# Editing a nanobody against FlhA

The nanobody covers an exposed strand of the bacterial flagellar biosynthesis protein FlhA, along with neighbouring loops and the edges of nearby helices. All structures and binding outcomes here are computed, and none has been measured.

Target sequence: MRVALGRAIVQQWFAGQETLNVMGLDAQLEQVLVQAMNGNGAMEPGLAETLMTQAQQALERHESSGEPPVLVVQHSLRAVLSRFLRRRLRHMSVLSQAEIPDDRTLRVTTVVGGR

Starting nanobody: QVQLVESGGGSVQAGGSLRLSCAASGNTSSDYLMGWFRQAPGKEREGVAALNSRRGDTYYADSVKGRFTVSLDNAKNTVYLQMNSLKPEDTALYYCAAGKTVGRILSLHPSQYTYWGQGTQVTVSA

Modelled complex:
């Protein structure tokens, strides 16, 4: 199901490109978010605000380089982050690697939460 | 946990070549993102080359493209950086890094990497 939607999103933004320039999460931030999903399931308000701010700044950098608004995250985070980020970043697409065709190479050229 | 040990640094004149090695030990899953980074005095650490160990795909910084080659010897769990046509601006402390990845990503951003070596110095004189 999500694989079909992922193919449509990839076709929309990248067409047949073999190499996809995407946004990714800071490795430590991604671990914190995964742990939050395993625990109480709620983000601390400070973490949520920081995540939104960092995502907005990363999106601005990424789009200023001519790259489409696609963030790739671990499978367990995709739906939650998509709903959360779309509250302010409505044009952002959030995918997991499973939703991207196997014949594509992913380059993380912009990092949310990175320095 | 992964442990990384760099070697192969040294001094060379401009135009010369060096090969850096990064021996990895511990949990050495075939899905690791491997990268080379460098840091010159007073500058931020920058990505030089990345290799995805699952697919063998590579990604190079523009400043080294065509001069540097990253490769992997799976049997030895060792990543190499072949540096040709070296320039004085390549002078830096070079770090090997590894990131745990699910699949086929490449990145030159240090925040995608969780394990780091201690670094090996490369000095290129004019």
């Amino acid at each position: 199901m999500r694989v079909a939607l992922g193919r449509a999103i990839v076709q929309q933004w990248f067409a047949g490109q073999e190499t996809l320039n995407v946004m990714g999460l800071d490795a430590q931030l991604e671990q914190v978010l995964v742990q939050a999903m395993n625990g109480n399931g709620a983000m601390e308000p400070g973490l949520a605000e920081t995540l939104m701010t960092q995502a907005q700044q990363a999106l601005e950098r990424h789009e200023s380089s001519g790259e489409p608004p696609v963030l790739v995250v671990q499978h367990s985070l995709r739906a939650v982050l998509s709903r959360f980020l779309r509250r302010r970043l409505r044009h952002m697409s959030v995918l997991s690697q499973a939703e991207i065709p196997d014949d594509r190479t992913l380059r993380v050229t912009t990092v949310v939460g990175g320095r | 946990q992964v442990q990384l040990v760099e070697s192969g640094g040294g001094s060379v004149q401009a135009g010369g070549s060096l090969r850096l090695s990064c021996a990895a030990s511990g949990n050495t899953s075939s899905d690791y993102l491997m990268g080379w980074f460098r840091q010159a005095p007073g500058k931020e650490r920058e990505g030089v080359a990345a290799l995805n160990s699952r697919r063998g795909d590579t990604y190079y910084a523009d400043s080294v493209k065509g001069r540097f080659t990253v490769s992997l010897d799976n049997a030895k769990n060792t990543v190499y950086l072949q540096m040709n046509s070296l320039k004085p601006e390549d002078t830096a402390l070079y770090y090997c890094a590894a990131g745990k990845t699910v699949g086929r990503i490449l990145s030159l951003h240090p925040s995608q990497y969780t394990y780091w070596g201690q670094g090996t110095q490369v000095t290129v004189s004019a």

Numbering is sequential along each chain, with no antibody scheme. Target residues are marked as such, and all others belong to the nanobody. CDR3 lies along the strand at target L106 to V108, while CDR2 reaches target D102, T105 and R107. Each step edits the template, meaning the best design so far.

## R104K and L106F

R104 forms a salt bridge with target D102 and hydrogen-bonds to nearby backbone, while L106 pairs backbone to backbone with target L106 and V108. How do R104K and L106F affect recognition?

Predicted recognition suffers, so the template stays. The salt bridge and pairing survive, but the bonds from position 104 to target R104 and from S107 to target V108 disappear. Lysine may only partly replace arginine's branched hydrogen-bonding group.

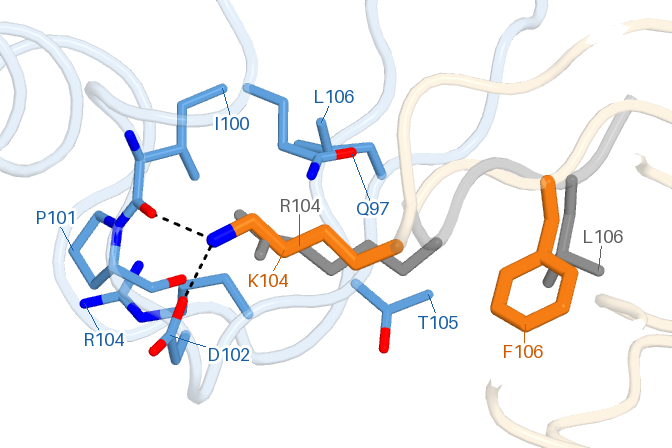
R104K and L106F near target D102 and T105, with old side chains gray, new ones orange and target residues blue. These views use one predicted model apiece and draw its polar contacts as dashes; the text counts only contacts that most of the models share.

## R55N, G103L, R104Q and L106E

R55 bonds to the backbone of target D102, G103 grazes target Q97, and R104 and L106 hold the loop and strand. What happens with R55N, G103L, R104Q and L106E?

Binding probably deteriorates sharply, and no reliable pose emerges. Removing positive charge and adding an acid near target D102 may be responsible.

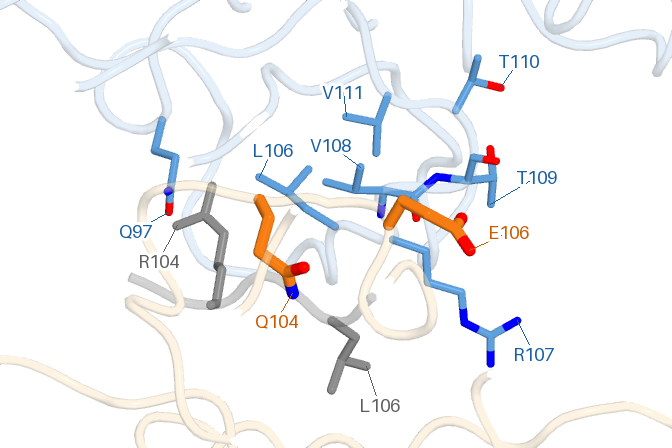
R104Q and L106E laid onto the template's pose, near target L106 to V108.

## I105L, L108V and S111R

I105 packs against target L106 and V108, L108 brushes target V108, and S111 shares a backbone bond with target A27. Are I105L, L108V and S111R beneficial?

No, they are predicted to be detrimental. R111 reaches target G114 and R115, but L105 loses target L106 and S107 loses its bond to target V108. A looser fit along the strand may outweigh the gain.

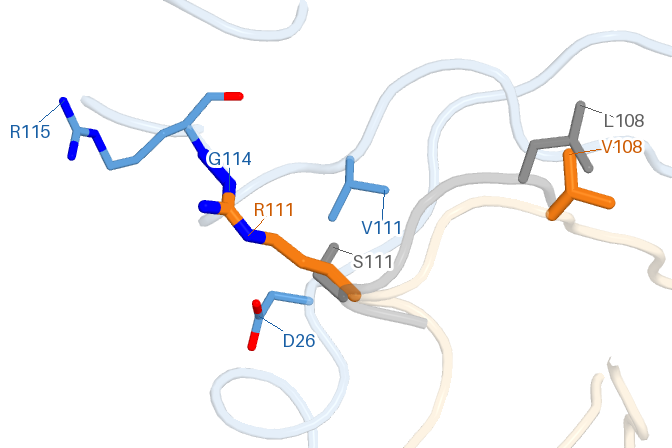
S111R and L108V with target D26, V111, G114 and R115.

## G103K and L106D

G103 lies lightly against target Q97, and L106 pairs with the strand. Do G103K and L106D favour or disfavour binding?

They strongly disfavour predicted binding, leaving no dependable pose. Lysine may crowd the glycine's site, and aspartate is generally a poor strand former.

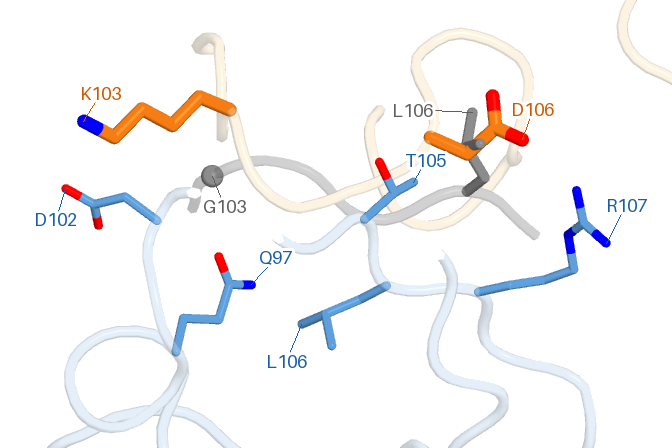
L106D and G103K near target Q97, T105 and R107.

## R104L, I105Q, L108N and H109T

R104 grips target D102, I105 and L108 meet the strand, and H109 rests on target V111. Are R104L, I105Q, L108N and H109T positive, negative or null for affinity?

Strongly negative, the prediction suggests, with no convincing pose. The edits plausibly mismatch both surfaces, removing charge beside the acidic loop and making hydrophobic contacts polar.

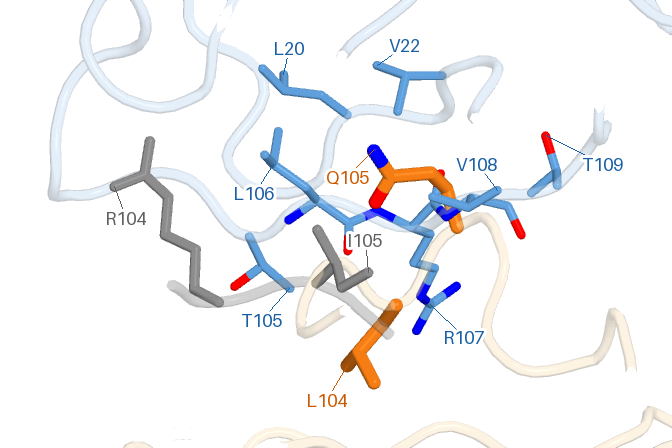
R104L and I105Q laid onto the template's pose, near target V22 and L106.

## D31I, R55F, G103A and I105P

D31 in CDR1 has no stable contact, while R55, G103 and I105 meet target D102, Q97 and the strand respectively. What do D31I, R55F, G103A and I105P do to recognition?

Modelled recognition suffers badly. The nanobody docks differently, with F55 against target Q74 and Q97. Proline restricts the backbone and may disrupt the strand pairing.

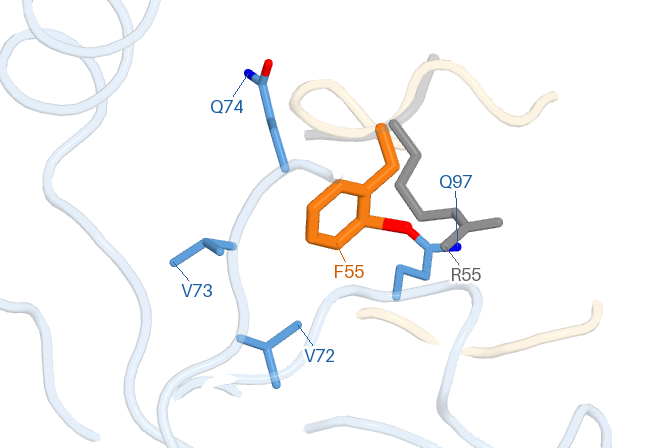
R55F near target Q74 and Q97, with the old binder laid onto the new pose.

## H109R, Q112M and T114S

H109 rests on target V111, Q112 bonds to the backbone of target L25 and packs on target V108 and V111, and T114 skims target A27. How does binding respond to H109R, Q112M and T114S?

It probably improves, and this becomes the template. R109 extends to target T109 and R115, bonding to the latter's backbone. M112 gives up the hydrogen bond but keeps both valine contacts, and R55 gains a salt bridge to target D102. Arginine's reach and methionine's hydrophobicity may both help.

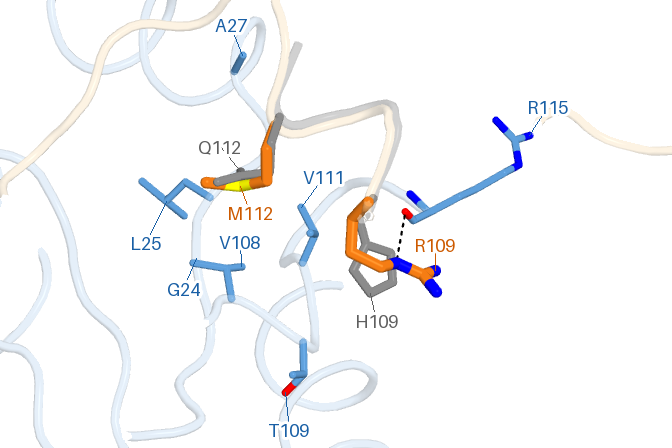
Q112M and H109R with target V108, T109, V111 and R115.

## D57Y, R104W, I105W and R109D

D57 touches target T105, R104 bonds to target D102 and T105, I105 packs on target L106, and R109 reaches target R115. Can D57Y, R104W, I105W and R109D be regarded as helpful?

No, they are computed to be highly detrimental, and no trustworthy pose remains. The large rings may not fit, and aspartate lacks arginine's reach.

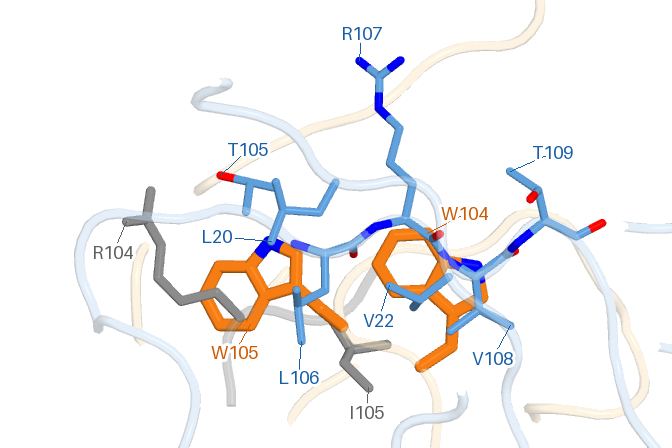
R104W and I105W laid onto the template's pose, near target V22 and L106.

## D57R and S107D

D57 sits against target T105, and S107 bonds to the backbone of target V108. Which way do D57R and S107D push binding?

They heavily disfavour it in the model, which finds no reliable pose. Aspartate may be unable to replace serine's hydroxyl as a hydrogen-bond donor, and R57 brings positive charge near target R107.

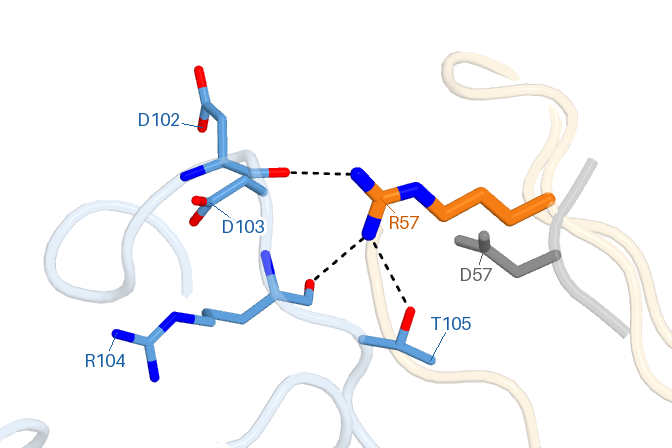
D57R beside target D102 to T105.

## R109Y and S111T

R109 and S111 both bond to the backbone of target R115, and S111 also meets target A27 and G114. How would you rate R109Y and S111T for affinity?

Very negative, according to the prediction. Y109 lies on target T109 to V111, and T111 keeps only the bond to target A27. Losing hold of the target's C-terminus is a plausible cause.

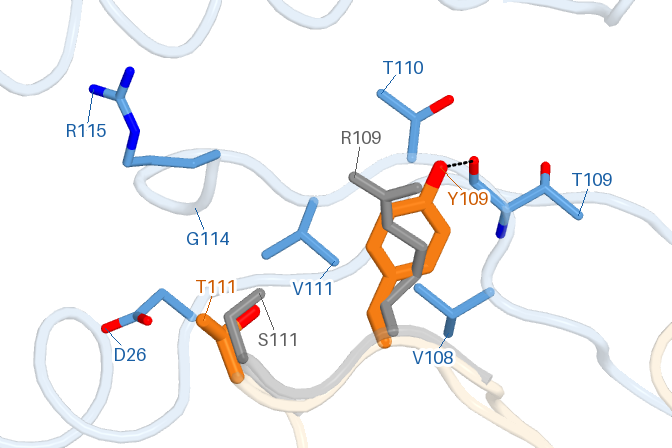
R109Y and S111T with target T109, V111 and R115.

## D57V, L106I and R109W

D57 and L106 pack on target T105, and R109 bonds to target R115. How well is the target recognised with D57V, L106I and R109W?

Less well, the model suggests. Strand pairing persists and W109 packs broadly, but its bond to target R115 is gone, as is R55's salt bridge. Extra packing apparently does not compensate.

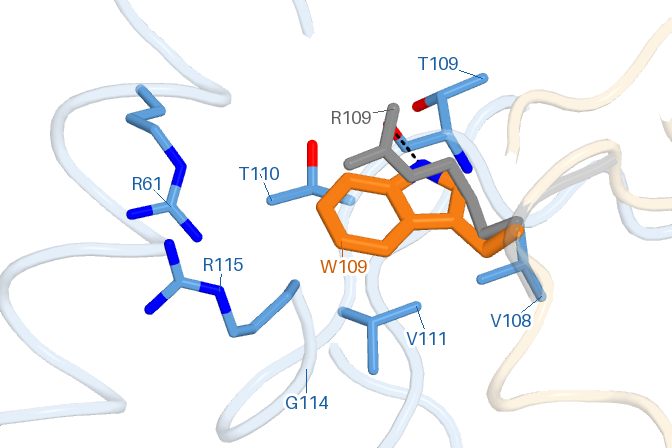
R109W with target T109 to V111, G114 and R115.

## R54S and L106D

R54 has no lasting contact, while L106 pairs with target L106 and V108. What follows from R54S and L106D?

Binding probably deteriorates greatly. D106 gains a salt bridge to target R107, but both it and S107 lack backbone-directed bonds to target V108, and Y59 leaves target R107. Strand pairing seems to matter more than the new charge pair.

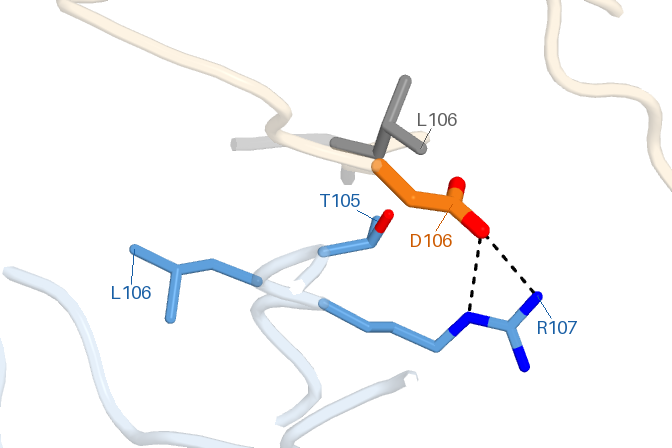
L106D with target T105, L106 and R107.

## R55F, V102L and R104E

R55 and R104 both engage target D102, and V102 packs on target Q74 and Q97. Do R55F, V102L and R104E benefit engagement?

No, they are expected to harm it severely, and no credible pose appears. The acidic loop loses its arginine partners and faces a glutamate, which probably repels it.

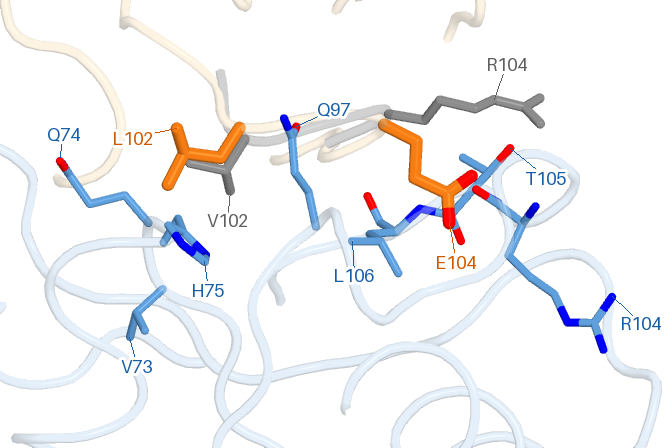
R104E and V102L laid onto the template's pose, near target Q74 and Q97.

## V102Q and S111A

V102 rests on target Q74 and Q97, while S111 meets target A27, G114 and R115. Do V102Q and S111A favour binding?

They do in the prediction, and the template takes both. Q102 makes only glancing contact, but A111 keeps the bond to target A27 and nestles among target D26, V111, G114 and R115. That snug fit may help, as may R104's renewed bonding to target Q97.

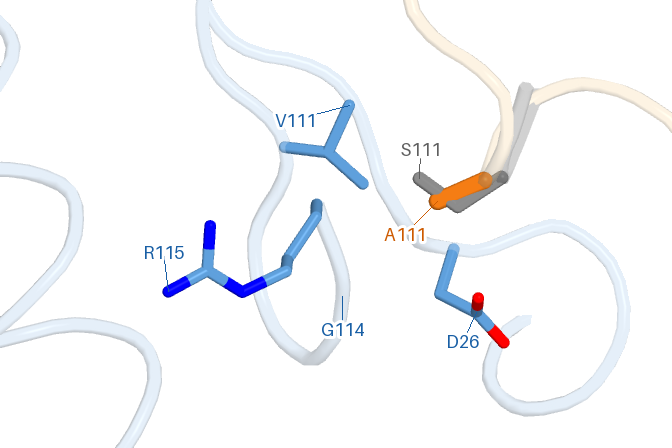
S111A with target D26, V111, G114 and R115.

## Y59F, L106N, S107E and R109D

Y59 packs on target R107, L106 and S107 bond to the strand, and R109 holds target R115. What is the verdict on affinity for Y59F, L106N, S107E and R109D?

Most likely strongly negative, with no dependable pose. Changing several residues along the strand at once may undo its hydrogen bonding.

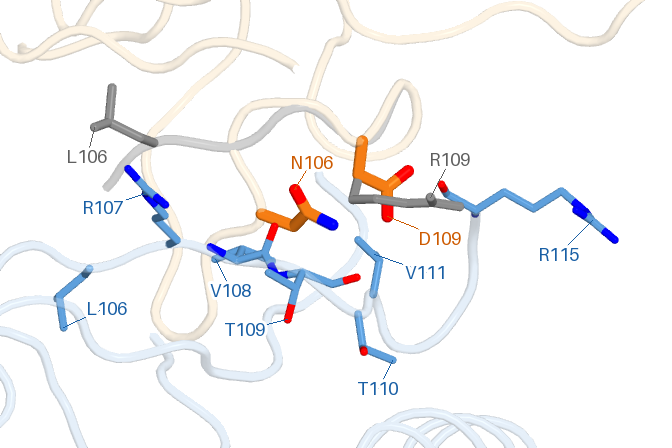
R109D and L106N laid onto the template's pose, near target L106 to V111.

## R104L, L106Y and S107L

R104 bonds extensively to the backbone around target D102, while L106 and S107 hold the strand. How does recognition fare with R104L, L106Y and S107L?

Predicted recognition falls steeply, and no pose is convincing. The likely problem is that leucine side chains cannot supply the hydrogen bonds of arginine or serine.

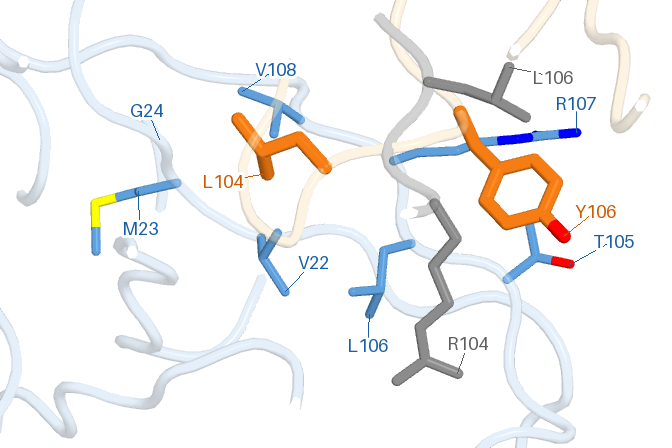
R104L and L106Y laid onto the template's pose, near target T105 to V108.

## G99E, Q102T, G103A and A111S

G99 has no steady contact, Q102 and G103 graze target Q97, and A111 sits by target D26 and R115. What becomes of binding with G99E, Q102T, G103A and A111S?

It probably improves, and the edits are kept. T102 hydrogen-bonds to target Q97, A103 packs against it, and E99 brushes target A27. The restored S111 bonds to target R115 again, while R54 and R55 form salt bridges with target D102. A firmer hold on target Q97 may contribute, though no edit is isolated.

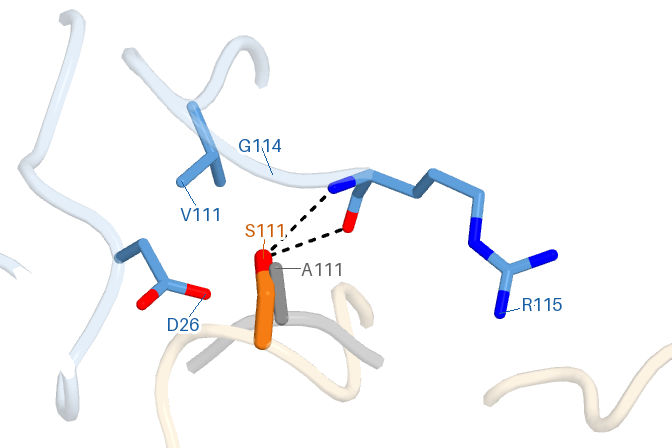
A111S with target D26, V111, G114 and R115.

## What this target wants

The best design carries G99E, V102T, G103A, H109R, Q112M and T114S. It is predicted to bind far better than the starting nanobody, with a confidently modelled interface.

Final nanobody: QVQLVESGGGSVQAGGSLRLSCAASGNTSSDYLMGWFRQAPGKEREGVAALNSRRGDTYYADSVKGRFTVSLDNAKNTVYLQMNSLKPEDTALYYCAAEKTTARILSLRPSMYSYWGQGTQVTVSA

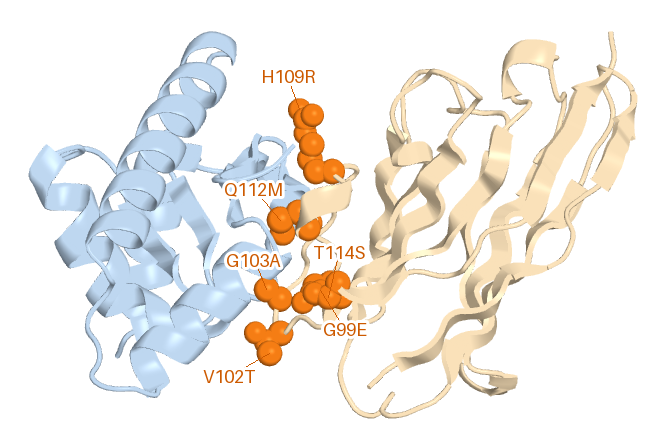
The final complex, with the target pale blue, the binder pale orange and side chains that differ from the start as orange spheres.

Because edits always come in groups, preferences at single positions are inferences. The predictions favour an intact strand pairing, with hydrophobic I105 and L106 followed by the small hydroxyl of S107. On one side, they favour arginines at 54, 55 and 104 facing target D102, and compact T102 and A103 against target Q97. D57 and Y59 support this region at target T105 and R107.

On the other side, they favour arginine at 109 reaching the target's C-terminus, serine or alanine at 111, and methionine at 112 against target V108 and V111. They argue against replacing R104, putting proline at 105, placing acids at 106, 107 or 109, and adding bulky aromatics along the paired strand.